# Designing a minibinder against a Helicobacter methyltransferase

A phenylalanine sits on a loop beside a largely hydrophobic stretch of β-sheet, marking the binding site on the target, a class I SAM-dependent methyltransferase from Helicobacter. Every structure and every effect on binding described here comes from calculation, not experiment.

Target sequence: MQSWENATYSGHCHLPFENESFEVVSLLAVLEHLYYPFDMMYEIARVLKPGGCLILTVPSHLAKPVLEFLSFRLKIVSEEEIRDHKRYYDRKDLASLVAASPHLRLVKHTYFQLGMNNFAVIEKER

Starting binder, 66 residues: MRIPLFFNGKYKIYDLTVKDDGDDLDIESEENDGYLEITIRFGDLTFRFLYALDDDDDFSQFEIEN

That phenylalanine is target Phe17. The binder's first strand runs past it and pairs with the target strand from Val24 to Leu28, while its third and fourth strands cover target Ile55, Phe112 and Phe119. Each variant is made from the running best, initially the starting binder, and compared with it.

## The first strand and the sheet behind it

What does Phe6Gln/Leu36Gly/Tyr51Phe do to the binder?

The predicted effect is strongly negative, with no reliable bound arrangement. In the starting binder, Phe6 on the first strand nestles among target Trp4, Leu15, Phe17, Val25 and Leu27. Binder Leu36 covers target Phe112 and Phe119, and binder Tyr51 meets target Leu28 and Thr57. Glutamine and glycine plausibly give up too much hydrophobic surface, though no single replacement can be blamed.

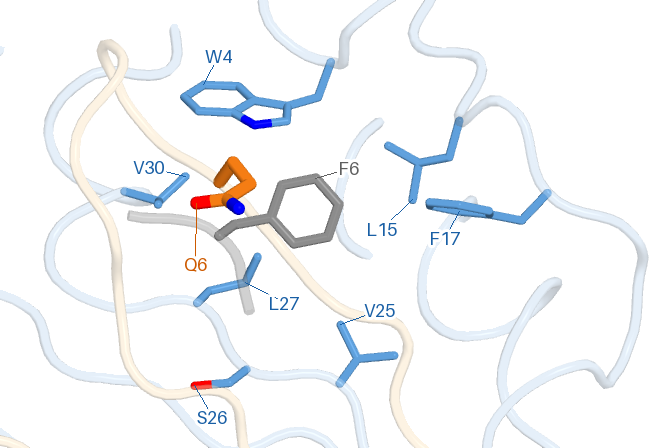
Phe6Gln is shown near target Trp4, Leu15, Phe17 and Val25, with the old side chain gray, the new one orange and target residues blue. Each close-up shows one of several predicted models, with close polar atoms joined by dashes; the text goes by what most predictions agree on, which may be fewer bonds.

How does Asp23Asn/Ser60Tyr, in a binder loop and the sixth strand, fare?

It is predicted to improve binding and becomes the running best. Binder Asp23 only grazes target Arg126, and neither new residue keeps a stable hold on the target. The binder shifts, however: its Leu5 and Phe7 reach target Trp4, while its Phe6 trades Trp4 for target Ala7. The benefit seems indirect and cannot be assigned to either replacement.

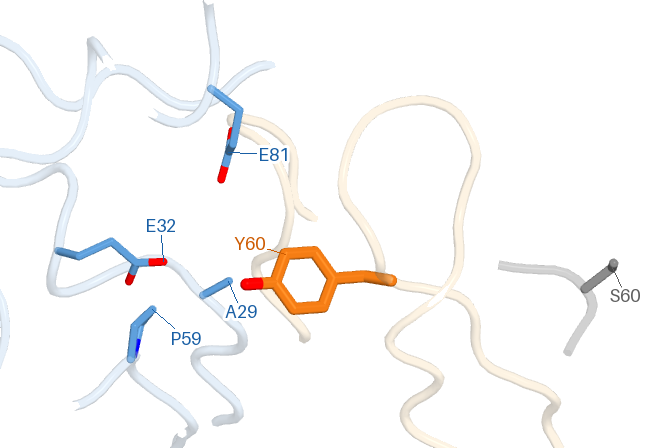
Ser60Tyr is shown near target Ala29, Glu32, Pro59 and Glu81, with the old binder laid onto the new pose.

## Around target Phe17 and the N-terminal stretch

What follows from Ile13Asn/Ile40Leu?

Predicted affinity decreases sharply, and the binder cannot be placed with confidence. Binder Ile13, on the second strand, normally leans against target Phe17, and binder Ile40, on the fourth, against target Val24. Polar asparagine is probably a poor partner for the aromatic ring, although leucine's different branching may also matter.

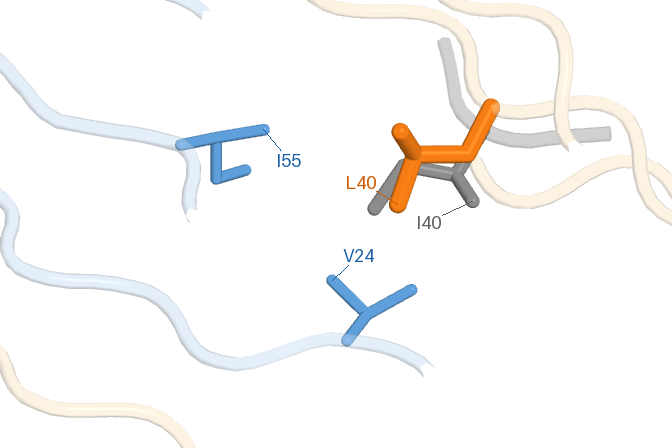
Ile40Leu is shown beside target Val24 and Ile55.

And what about Asn8Asp/Ile13Lys?

This variant is heavily disfavored by the calculation, which yields no dependable complex. In the running best, binder loop residue Asn8 just brushes target Tyr9 and Leu28. Lysine, like asparagine, puts a polar group where Ile13 meets target Phe17. That suggests a hydrophobic preference there, but each test includes another replacement.

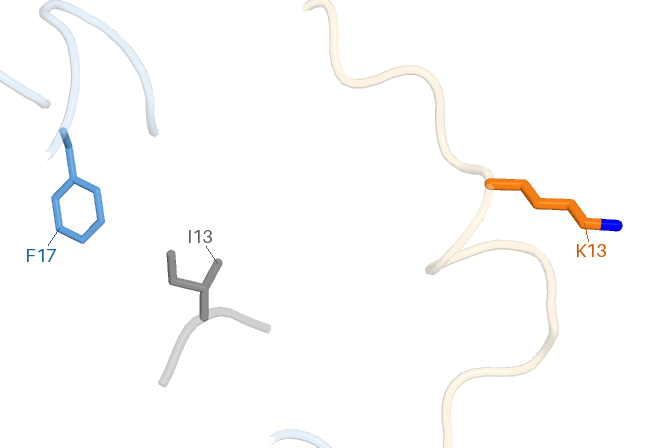
Ile13Lys is shown beside target Phe17.

How does the binder respond to Tyr11Phe/Phe59Tyr?

The pair is predicted to weaken binding greatly, leaving the pose uncertain. Binder Tyr11, on the second strand, touches target Glu5 and Phe17 and shares a backbone hydrogen bond with Glu5. Binder Phe59, on the sixth, has no lasting target contact. One ring loses a hydroxyl and the other gains one, and the contacts do not show which matters.

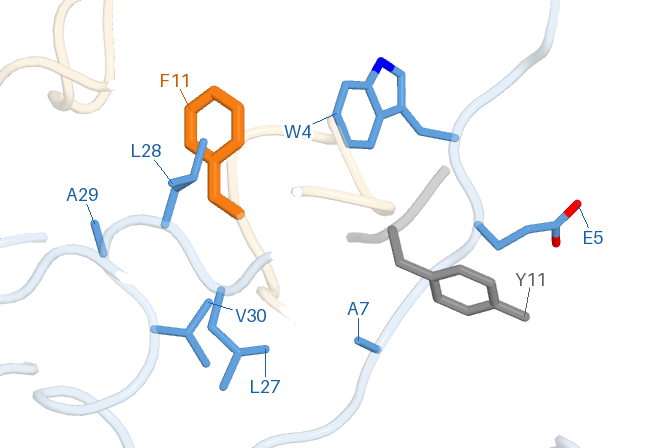
Tyr11Phe is shown near target Trp4, Glu5, Ala7 and Leu27.

What happens with Tyr11Phe/Tyr51Arg/Asp57Ser?

Predicted affinity decreases steeply, and no convincing complex forms. Binder Tyr51, on the fifth strand, ordinarily lies against target Leu28, Thr57 and Phe112, while binder loop residue Asp57 has no regular partner. Arginine's charge in that mostly nonpolar patch is a plausible cause, but it is not tested alone.

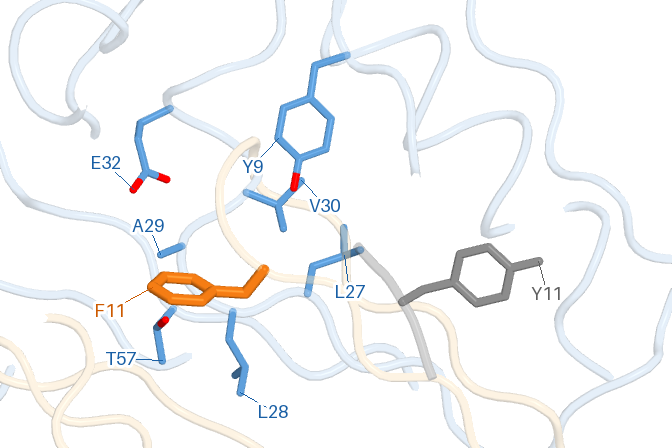
Tyr11Phe is shown with target Tyr9, Leu28, Glu32 and Thr57.

Where does Lys10Tyr/Glu28Lys lead?

It is predicted to impair binding severely, with no trustworthy placement. Binder Lys10, on the second strand, rests against target Trp4 and Glu5, and binder Glu28, on the third, just reaches target Lys108. Reversing the charge near that lysine could cause repulsion, or the bulky tyrosine could fit poorly.

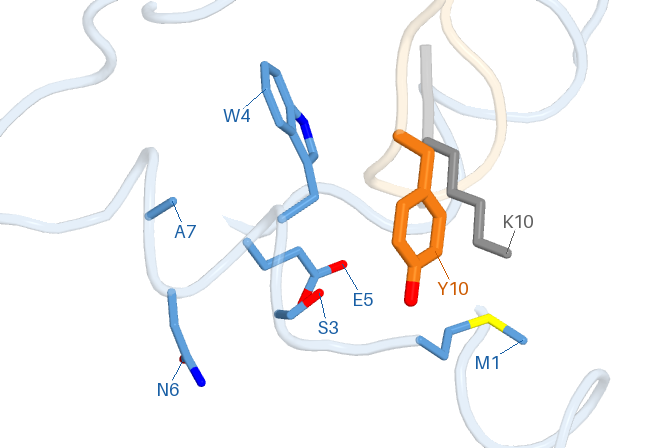
Lys10Tyr is shown near target Ser3, Trp4, Glu5 and Asn6.

What is the effect of Phe6Trp/Glu31Val/Phe62Ile?

The calculation strongly disfavors it and settles on no clear pose. Tryptophan may be too large for the space binder Phe6 fills. Valine cannot make the side-chain hydrogen bond from binder Glu31, on the third strand, to the backbone of target Gln113. Binder Phe62, on the sixth strand, has no steady target partner but might support the fold. Any of these could contribute.

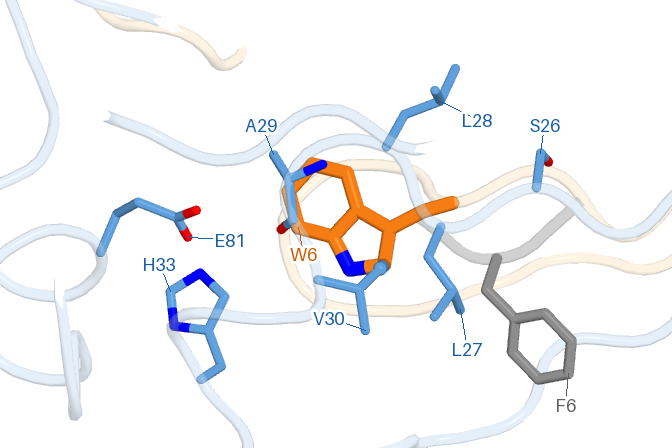
Phe6Trp is shown near target Ser26, Leu27, Leu28 and His33.

## The binder's sixth strand

What does Tyr60Lys do alone?

Its predicted effect is large and negative, and the binder loses its defined position. Binder Tyr60 has no persistent target contact, so the contacts do not explain this. Serine serves here in the starting binder, which suggests that the trouble lies partly with lysine itself.

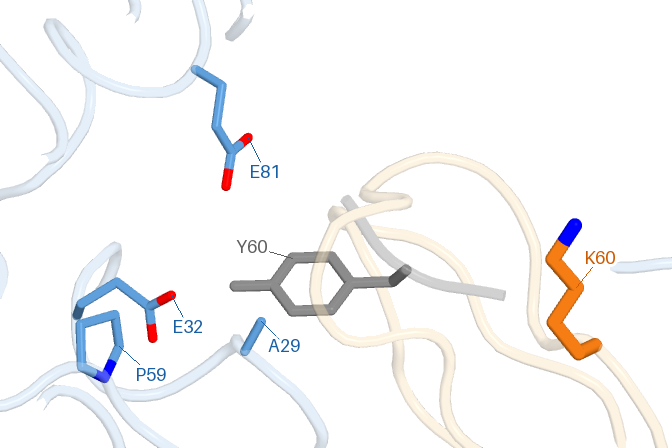
Tyr60Lys is shown near target Ala29, Glu32, Pro59 and Glu81.

And Phe59Leu, next door?

It is predicted to weaken binding greatly, again without a reliable pose. Binder Phe59 does not steadily touch the target in the running best. Its ring may help shape the binder in a way the smaller leucine cannot, though that is only an inference.

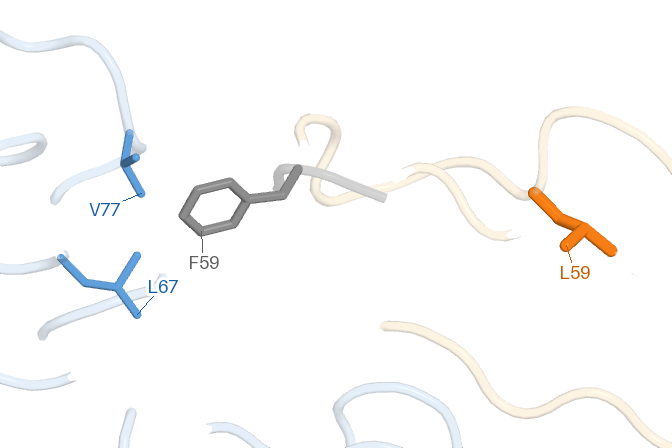
Phe59Leu is shown near target Leu67 and Val77.

## The strand pairing and its surroundings

How does Pro4Ile, in the binder's first strand, fare?

Predicted affinity increases, making this the running best. Isoleucine keeps proline's contacts with target Phe17, Phe22 and Val25 and its backbone bond with Ser26. Unlike proline, it has a backbone NH, and a hydrogen bond with target Val24 appears. Binder Arg2 now pairs with the backbone of target Glu23 and Val24, and binder Ile13 reaches target Phe22. The longer strand pairing probably outweighs some packing lost by binder Met1 and Leu5.

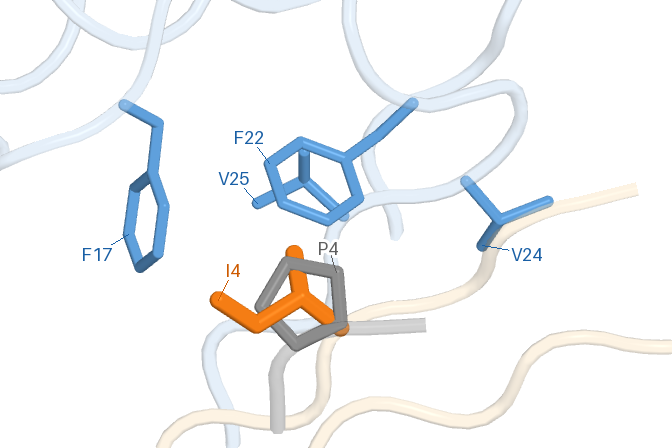
Pro4Ile is shown among target Phe17, Phe22, Val24 and Val25.

What comes of Leu36Gln/Ile40Leu/Asp54Pro?

The combination is predicted to impair binding and is dropped. Binder Gln36 keeps target Phe112 but loses Phe119, Leu40 still meets target Val24, and loop residue Pro54 picks up target Leu67. Elsewhere, binder Tyr60 gains a contact while Leu25 and Leu53 lose some. A polar amide on the aromatic patch is a likely cost, though it is not isolated.

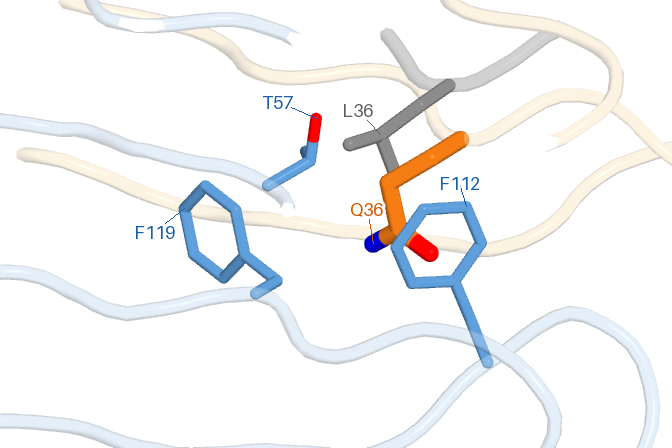
Leu36Gln is shown beside target Thr57, Phe112 and Phe119.

What does Arg2Ser change?

Predicted affinity is about the same, so Arg2 stays. Serine preserves the contact with target Phe22 and the backbone bonds with Glu23 and Val24. This first-strand position appears to work mainly through its backbone.

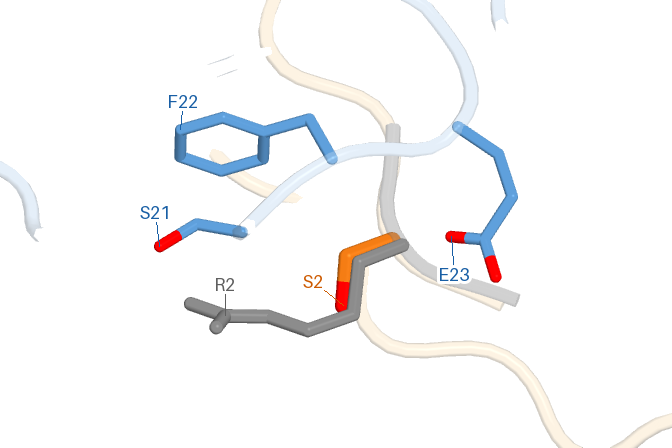
Arg2Ser is shown beside target Ser21, Phe22 and Glu23.

How does Tyr11Phe behave by itself?

The predicted effect is neutral, and it is not carried forward. The ring still touches target Phe17 and adds Trp4 and Ala7. The hydroxyl looks dispensable, which points to the accompanying replacements in the earlier Tyr11Phe variants, although those were made before Pro4Ile.

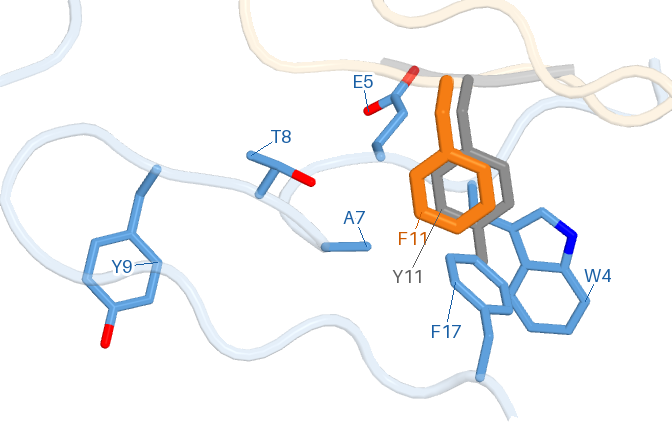
Tyr11Phe is shown near target Trp4, Ala7, Tyr9 and Phe17.

What results from Leu5Ile/Tyr11His/Lys19Tyr?

It is favored by the calculation and becomes the running best. Binder Ile5, whose β-branched shape suits a strand, keeps target Ser26 and regains Leu28. Binder His11 stays against target Phe17 and both touches and hydrogen-bonds to Trp4. Binder loop position 19 remains out of steady contact, while Phe59 now reaches target Leu28. The credit cannot be divided among the replacements.

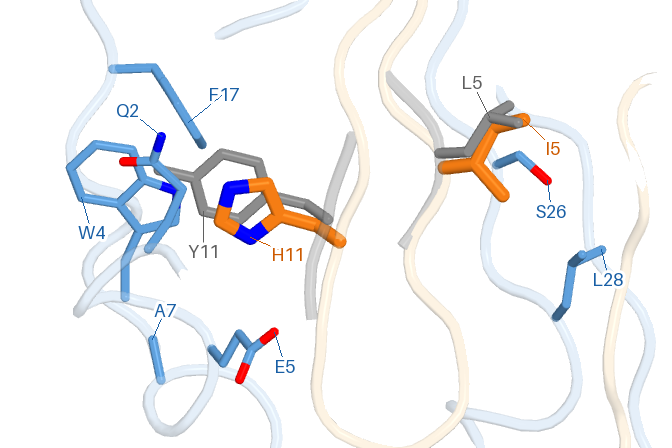
Tyr11His and Leu5Ile are shown with target Trp4, Phe17, Ser26 and Leu28.

## The face of the target sheet

What does Phe59His do?

Predicted affinity decreases, so phenylalanine stays. Histidine loses the contact with target Leu28, and binder His11 no longer lies against target Trp4. Together with the leucine and tyrosine variants, this suggests that position 59 prefers a large, wholly nonpolar ring, perhaps partly for the binder's own fold.

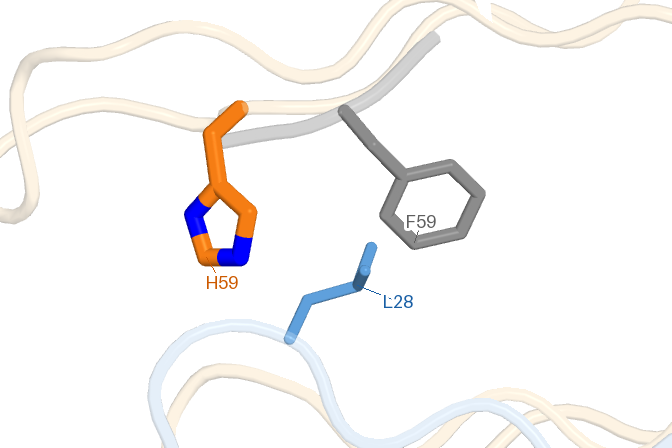
Phe59His is shown beside target Leu28.

How does Ser29Ala/Asp56Pro compare?

Predicted binding is essentially unchanged, and neither replacement is kept. On the binder's third strand, alanine meets target Phe119 just as serine does, so a small side chain seems sufficient. Binder loop residue Pro56 only skims target Glu81.

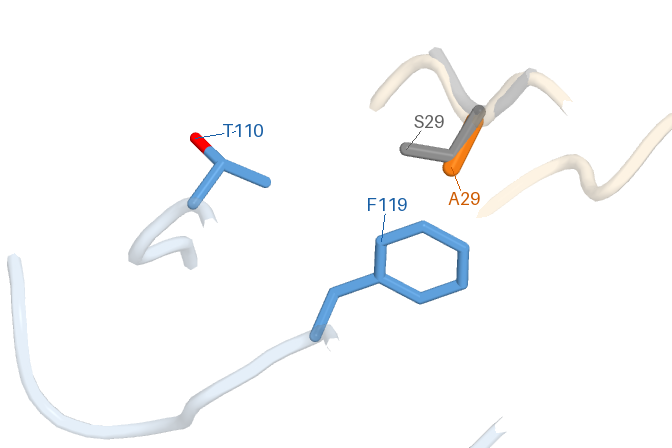
Ser29Ala is shown beside target Thr110 and Phe119.

What happens with Ile3Val/Thr17Lys/Leu25Ile?

The set is predicted to strengthen binding and is carried forward. Binder Val3, in the first strand, retains target Val24. In the binder's loops, Ile25 keeps target Val24 and Cys53 while trading Gly52 for Glu23, and Lys17 finds no stable partner. Binder Glu28 also forms a salt bridge with target Lys108. Subtle repacking may allow that pairing, but no one replacement can claim it.

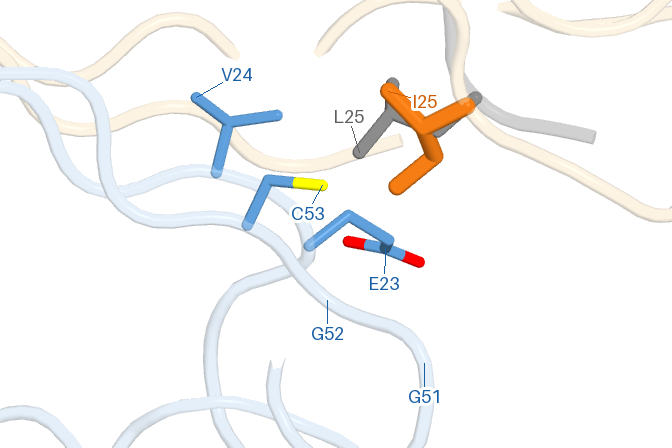
Leu25Ile is shown among target Glu23, Val24, Gly52 and Cys53.

## The interface as a whole

The best design overall carries Ile3Val/Pro4Ile/Leu5Ile/Tyr11His/Thr17Lys/Lys19Tyr/Asp23Asn/Leu25Ile/Ser60Tyr. It is predicted to bind far better than the starting binder, with a confidently modelled interface.

Its sequence: MRVIIFFNGKHKIYDLKVYDDGNDIDIESEENDGYLEITIRFGDLTFRFLYALDDDDDFYQFEIEN

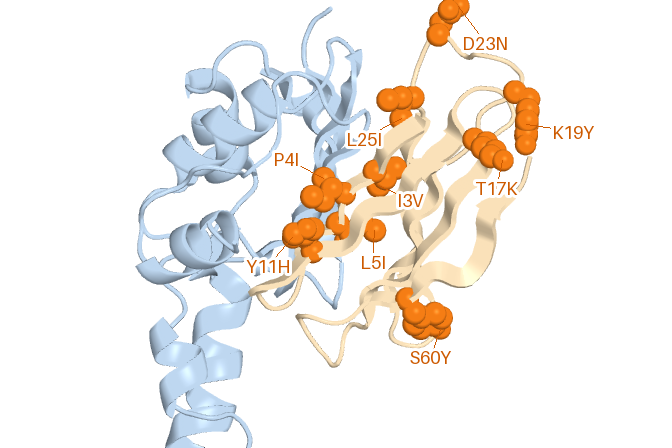
The whole final complex is shown with the target pale blue, the binder pale orange and side chains that differ from the start as orange spheres.

What does this target want from a binder?

The predictions favor an edge strand that pairs with the target backbone from Glu23 to Leu28. The clearest gain comes at binder position 4, where isoleucine offers both a hydrophobic side chain and the backbone NH that proline lacks. Around target Phe17, the favored designs keep binder Phe6 and Ile13 and a ring at position 11, where tyrosine, phenylalanine and histidine all appear acceptable.

Across the sheet, the predictions favor hydrophobic cover: binder Ile25 and Ile27 over target Cys53, binder Leu36 over target Phe112 and Phe119, and binder Tyr51 and Phe59 around target Leu28. At the rim, binder Asp24 and Glu28 pair with target Arg126 and Lys108. Binder position 2 tolerates serine, and position 29 appears to accept alanine.

Variants that put polar or charged residues at binder positions 6, 13, 36 or 51 are disfavored, though always in company with other replacements. Leucine or histidine at 59 and lysine at 60 are each disfavored alone, so the predictions also advise care with residues that have little contact with the target.